# Minibinder variants against the glutathione S-transferase A N-terminal domain

Target, the GST N-terminal domain of glutathione S-transferase A from *Pleuronectes platessa*: KDMTLLWGSGSPPCWRVMIVLEEKNLQAYNSKLLSFEKGEHKSAEVMSMNPRGQLPSFKHGSKVLNESYAACMYLESQFKSQG

Starting binder: LSAAQRAVLRVVRRLRRAFGRLWEIVKEQSKRASPERAAQMIADFLRMARYWTRKLARQWRALQ

Backbone model:
Amino acid sequence: KDMTLLWGSGSPPCWRVMIVLEEKNLQAYNSKLLSFEKGEHKSAEVMSMNPRGQLPSFKHGSKVLNESYAACMYLESQFKSQG
Amino acid sequence: LSAAQRAVLRVVRRLRRAFGRLWEIVKEQSKRASPERAAQMIADFLRMARYWTRKLARQWRALQ
């Protein structure tokens, strides 16, 4: 519910998280596509969540997960229902 | 079909659509990338597809 994904095109780590979100049928998250070419991964918004300015950056409530595998594991631990 | 079986099929249908959309993105992005980068994108796509296919197949078999 209170979920945000900052992601970039052409990024397999970002795709990894998006597929898990689809598997869990989690469609009501705030998805924001950012441009690497325009440097938006270094924007204040990204840097406030991830000081290294790397995508994907995933937030659920107060939890911030700045590594794709960690985000996937978190989603698996928090959302067990499918369908 | 049981409720559990229907739930697995709903996930299968959802992921098939998601991977279809992702493949279109991978094709487009691979045209803009170096050969090495394009090969990596395609490999990552296939790795993800294999992982989910195996996982869903296991879930299906467990319901039989």

All structures and binding effects here were computed, not measured, and may be mistaken.

## The G10 loop and the W15–E23 helix

Design 1 made the replacements L1→Q and Q29→T in the starting binder, the first incumbent, and gave a large predicted loss. L1 had no lasting contact, while Q29, on binder helix 1, lay against target G10. The variant could not be placed reliably on the target. Threonine's poor fit in helices may have mattered, but neither replacement was tested alone.

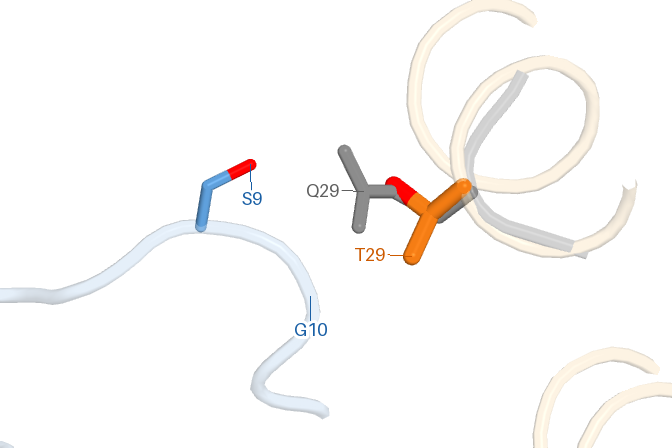
Q29→T laid onto the incumbent's pose near target S9 and G10, with the old side chain gray, the new one orange and target residues blue. Each close-up shows one of several predicted models, with close polar atoms joined by dashes; only those that persist from model to model count as bonds in the text.

Design 2 paired V26→F with W52→R, for a large predicted loss. V26 had rested on target W15, and W52, on helix 2, had covered target I19, V20 and E23. No convincing binding mode remained. Phenylalanine may have crowded W15, or arginine may have suited the largely nonpolar patch poorly.

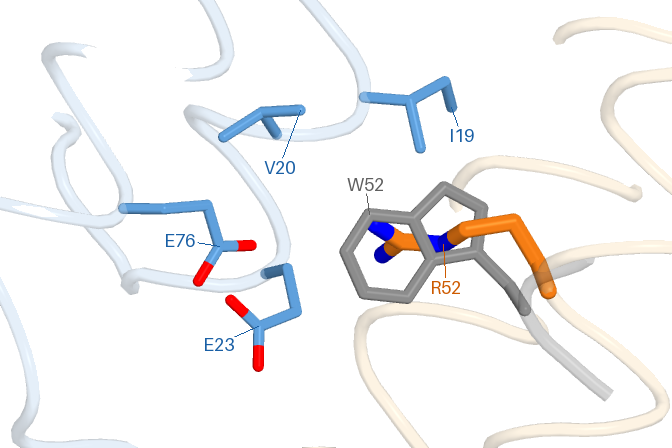
W52→R laid onto the incumbent's pose, with target I19, V20, E23 and E76.

In design 3, R14→K alone caused a large predicted loss. From helix 1, R14 had hydrogen-bonded to the backbone of target E22 and E23 and leaned on target N25. Lysine kept the charge but left the pose uncertain, suggesting that the site needs arginine's broad guanidinium group, which can bridge neighboring carbonyls.

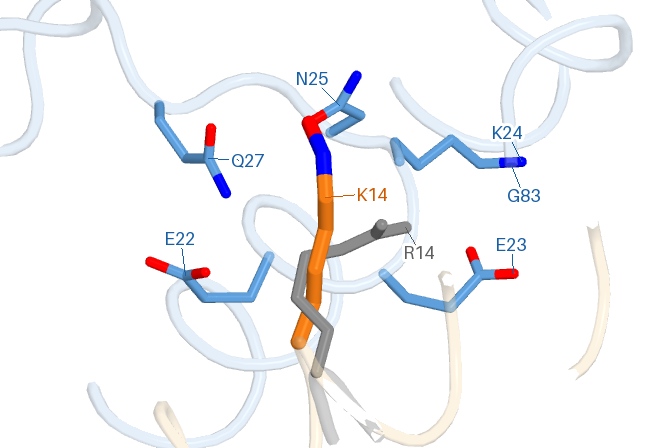
R14→K beside target E22, E23, N25 and G83.

Design 4, R21→K, also produced a large predicted loss. R21, further along helix 1, had formed a salt bridge with target E22. Lysine can pair with glutamate too, yet no dependable complex emerged, perhaps because it is shorter and cannot engage a carboxylate with the same geometry.

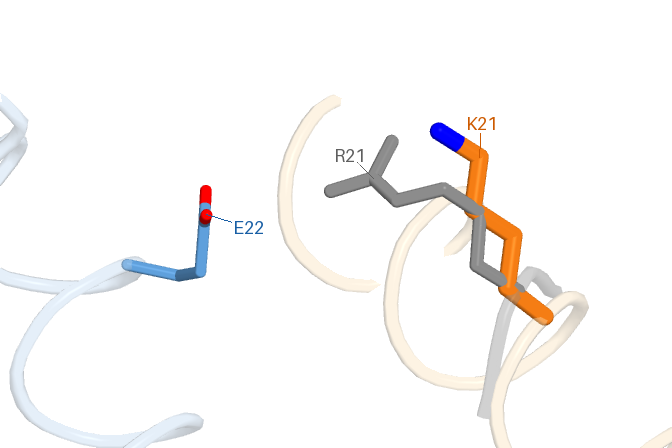
R21→K beside target E22.

M48→Y and W52→R together gave design 5 a large predicted loss. On helix 2, M48 had lain against target W15 and R16, next to the patch under W52. The variant had no reliable pose. Both designs containing R52 fared alike, which casts suspicion on it, although the bulkier tyrosine could also have contributed.

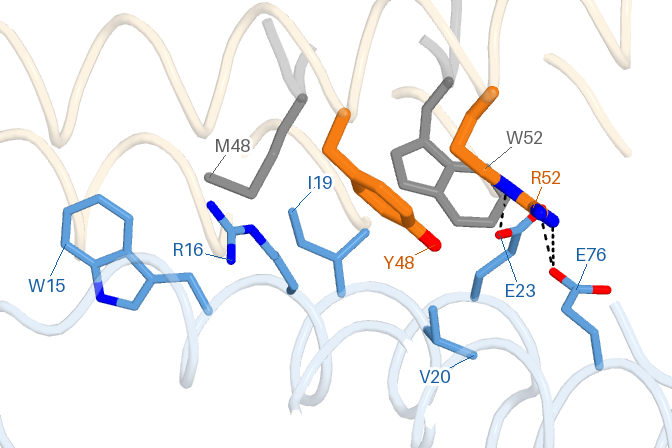
M48→Y and W52→R with target W15, R16, I19, V20, E23 and E76.

Design 6 combined V11→I and F19→V on helix 1, and the predicted loss was large. V11 had only grazed target E23, Q82 and G83, whereas F19 had packed against target I19. Shrinking the aromatic ring to valine plausibly left a hydrophobic gap, but without a trustworthy pose or separate tests the cause stayed open.

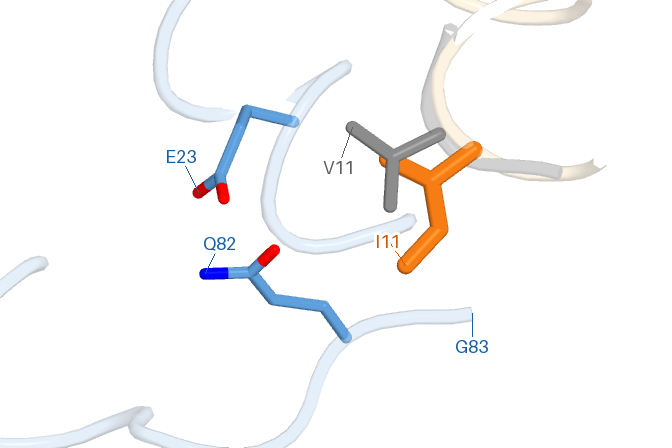
V11→I laid onto the incumbent's pose, with target E23, Q82 and G83.

## The flanking loops and the helix between them

Design 7 combined A7→R and Q29→S for a predicted gain. Binder position 7 only brushed target G83, before and after. S29 exchanged glutamine's packing against target G10 for a hydrogen bond to the backbone of target S9, and binder M41 now reached G10. A short polar side chain seems suited to this loop, though its share of the gain was not isolated. Both replacements passed into the new incumbent.

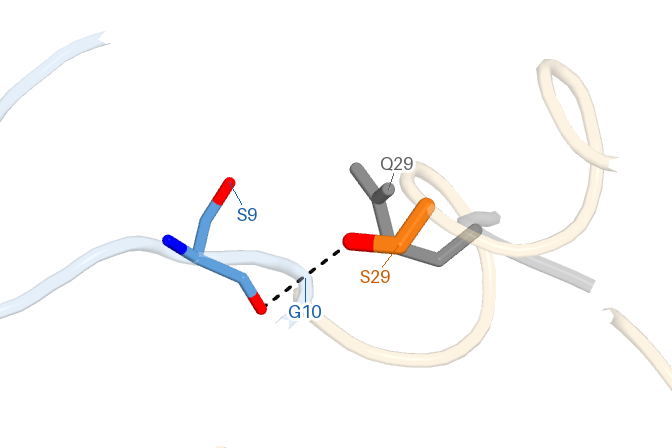
Q29→S beside target S9 and G10.

With R14→K and R37→Q, design 8 showed a large predicted loss. Both arginines had hydrogen-bonded to the target's backbone: R14 at E22, E23 and Q82, and R37, from helix 2, at G10. The binder's placement became uncertain. Since R14→K had been damaging alone, this said little about R37.

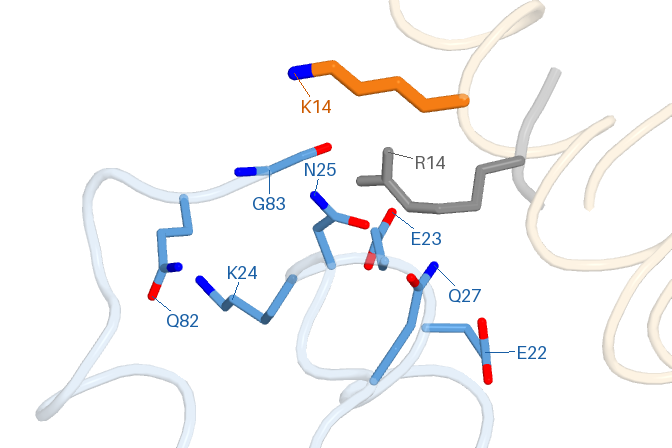
R14→K with target E22, E23, N25, Q82 and G83.

Design 9 introduced D44→F and M48→A on helix 2 and suffered a large predicted loss. D44 had sat against target P12, and M48 against target W15 and R16. No credible pose was found. Alanine probably gave up packing, and phenylalanine may have been too large beside P12.

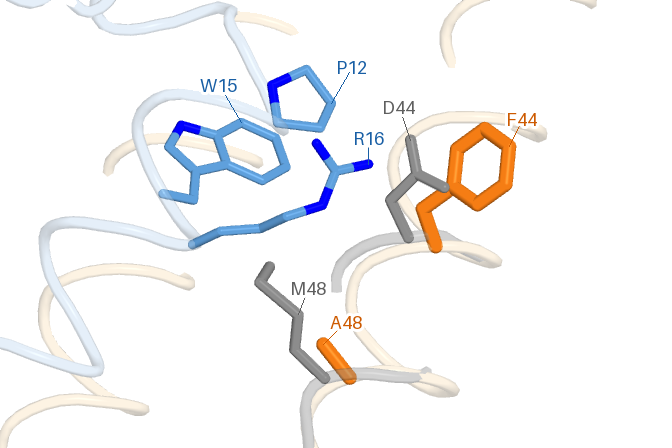
D44→F and M48→A laid onto the incumbent's pose, with target P12, W15 and R16.

The lone replacement in design 10, R10→Y, led to a large predicted loss. R10, on helix 1, had packed against target G83, and the tyrosine variant lacked a well-defined pose. That modest contact does not explain so large an effect.

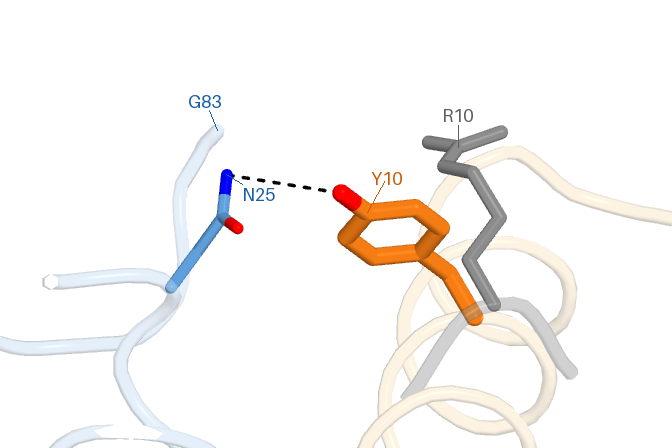
R10→Y near target N25 and G83.

For design 11, A18→K with M48→F meant a large predicted loss. A18, on helix 1, had fitted against target E22, and M48 against target W15 and R16. The complex could not be modelled with confidence. Lysine may have lacked room despite its complementary charge, or a rigid ring may have fitted worse than flexible methionine.

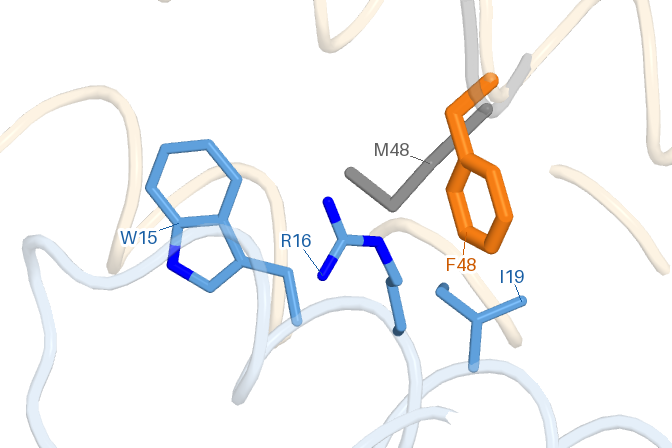
M48→F laid onto the incumbent's pose, with target W15, R16 and I19.

Design 12 carried F19→V and I25→F, and a large predicted loss followed. F19 had contacted target I19, while I25, also on helix 1, had lain against target W7 and S9. The pose was unresolved. V19 had now appeared in two poor designs, consistent with a need for bulk there, though crowding by F25 was also possible.

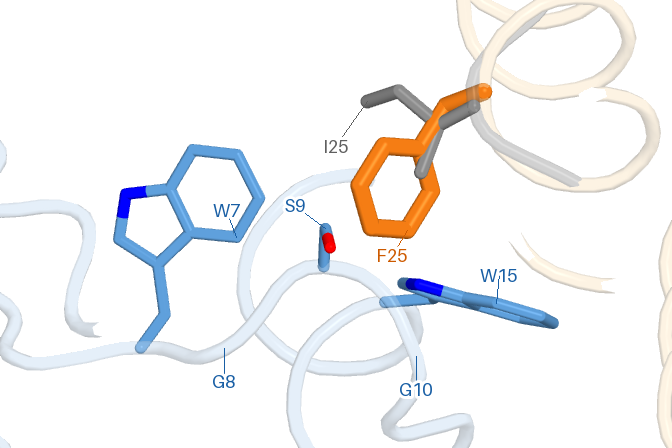
I25→F laid onto the incumbent's pose, with target W7, G8, S9, G10 and W15.

## Around W15 and the target's glutamates

Design 13 carried I25→D alone and brought a predicted gain. Aspartate lost isoleucine's contact with target W7 but packed against target S9 and W15, and it hydrogen-bonded to W15 and the backbone of target G10. Binder S29 also acquired a bond to that G10 backbone. A carboxylate can accept hydrogen bonds from indole and backbone NH groups, which probably outweighed the lost nonpolar contact. This design became the incumbent.

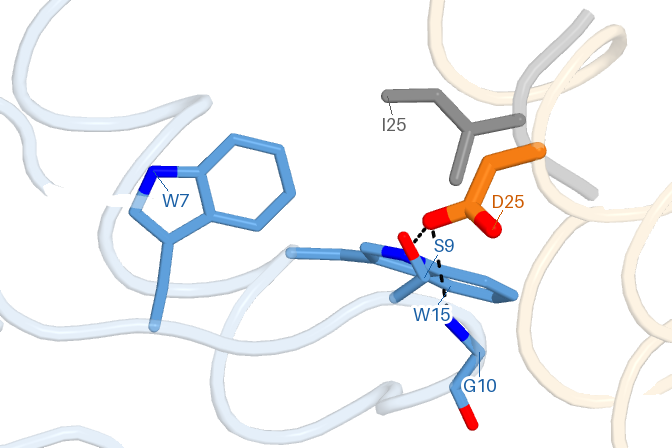
I25→D with target W7, S9, G10 and W15.

L15→I, in design 14, gave a predicted loss. On helix 1, leucine had touched target E22 and E23, whereas isoleucine kept only E23. The two are isomers, so the likely cause was shape: isoleucine branches closer to the backbone.

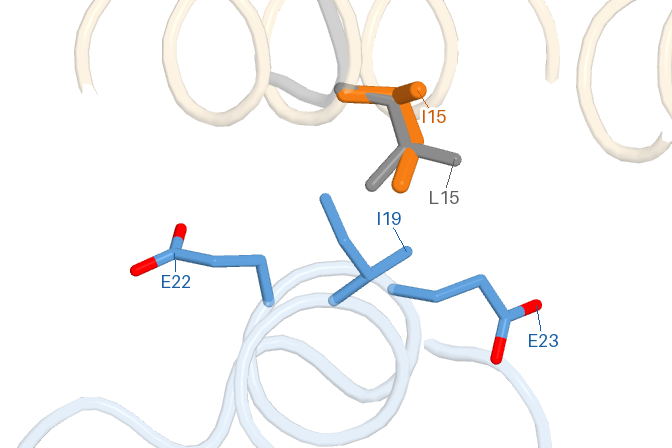
L15→I with target I19, E22 and E23.

Design 15 reversed a charge on helix 2 with K55→E, resulting in a predicted loss. K55 had only a glancing contact with target E76 in the incumbent, and E55 held no steady contact. Binder R37 also lost its bond to target G10, and binder W52 its contact with target V20. Repulsion from E76 may have shifted the helix.

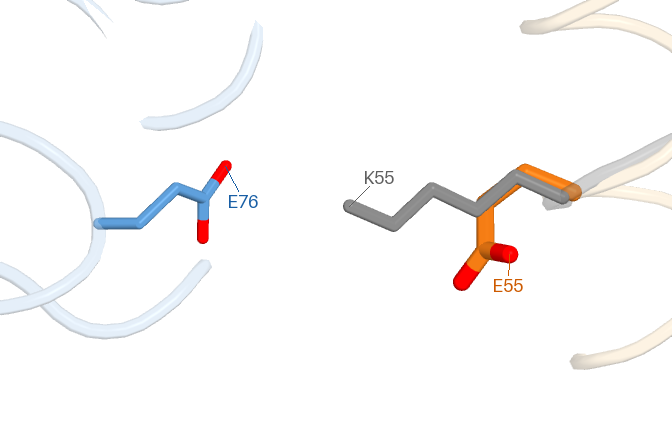
K55→E near target E76.

In design 16, R7→H and D25→P added up to a large predicted loss. R7 had by then settled against target G83, and D25 had held target G10 and W15. No reliable pose remained. Proline is the likelier cause, since it lacks the carboxylate and disrupts helices, but it was not tested separately.

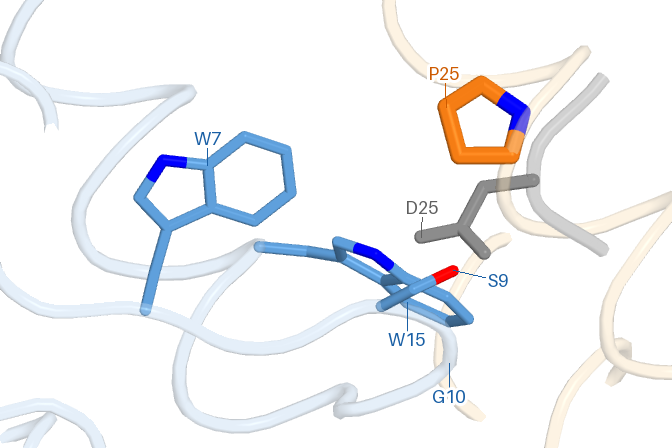
D25→P with target W7, S9, G10 and W15.

Design 17, with R7→A and M48→L, yielded a predicted gain. The restored alanine only skimmed target G83, where arginine had packed, and L48 kept methionine's contacts with target W15 and R16. Binder L15 newly reached target I19, and binder F45 reached W15. Meanwhile, binder D25 and M41 stopped packing against W15, and binder R14 lost a bond to the G83 backbone. Leucine may have encouraged a better hydrophobic fit, though either replacement could account for the gain. Both were carried into the incumbent.

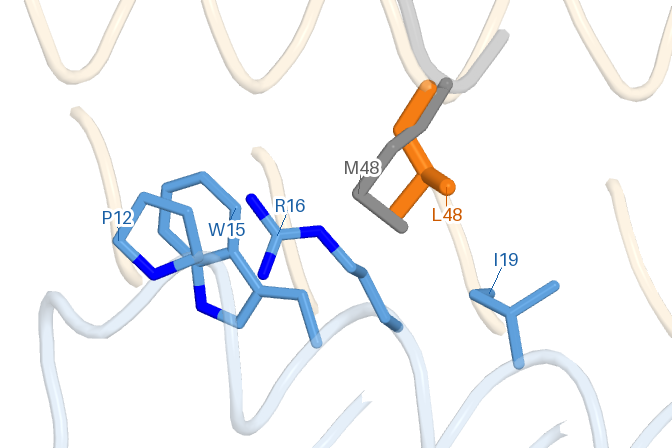
M48→L with target P12, W15, R16 and I19.

Design 18 made D25→S and V26→S, and the result was a large predicted loss. D25 had hydrogen-bonded to target G10 and W15, and V26 had packed against that same tryptophan. The variant's position on the target was uncertain. Serine may have been too short for the first role and too polar for the second.

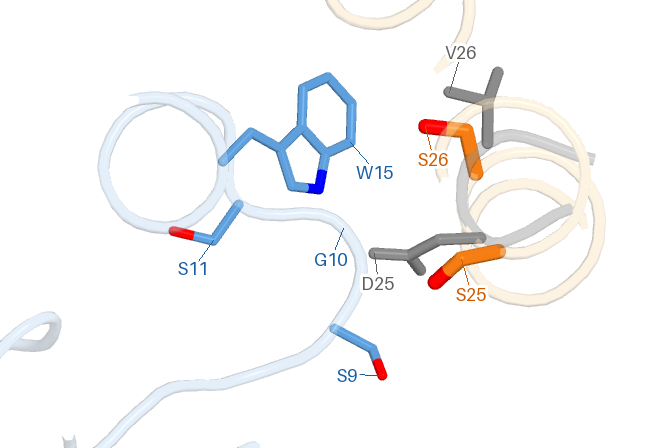
D25→S and V26→S laid onto the incumbent's pose, with target S9, G10, S11 and W15.

## The whole interface

Design 17 was the best overall, a large predicted gain over the start with a confidently modelled interface. Its net replacements were I25→D, Q29→S and M48→L.

Final binder: LSAAQRAVLRVVRRLRRAFGRLWEDVKESSKRASPERAAQMIADFLRLARYWTRKLARQWRALQ

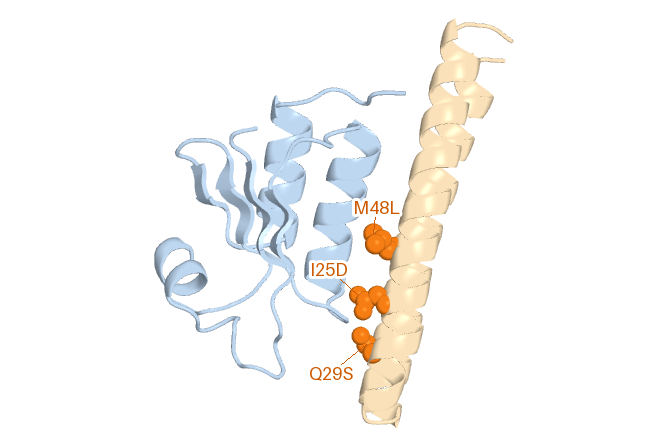
The final complex, with the target pale blue, the binder pale orange and side chains that differ from the start as orange spheres.

The predictions favor a hydrophobic face over target W15, I19 and V20, built from binder L15, F19, L22, V26, F45, L48 and W52. Near the target's S9–G10 loop they favor hydrogen-bonding side chains: aspartate at binder position 25, supported by S29 and R37. Around target E22 and E23 they favor arginine specifically, with binder R14 holding the backbone and R21 forming a salt bridge. Binder R10 beside target G83 and K55 opposite target E76 are also worth keeping.

Single replacements argue against lysine at binder position 14 or 21, tyrosine at 10, isoleucine at 15 and glutamate at 55. Paired replacements suggest, less firmly, avoiding valine at 19, arginine at 52, alanine or aromatic rings at 48, phenylalanine or serine at 25 or 26, and proline at 25.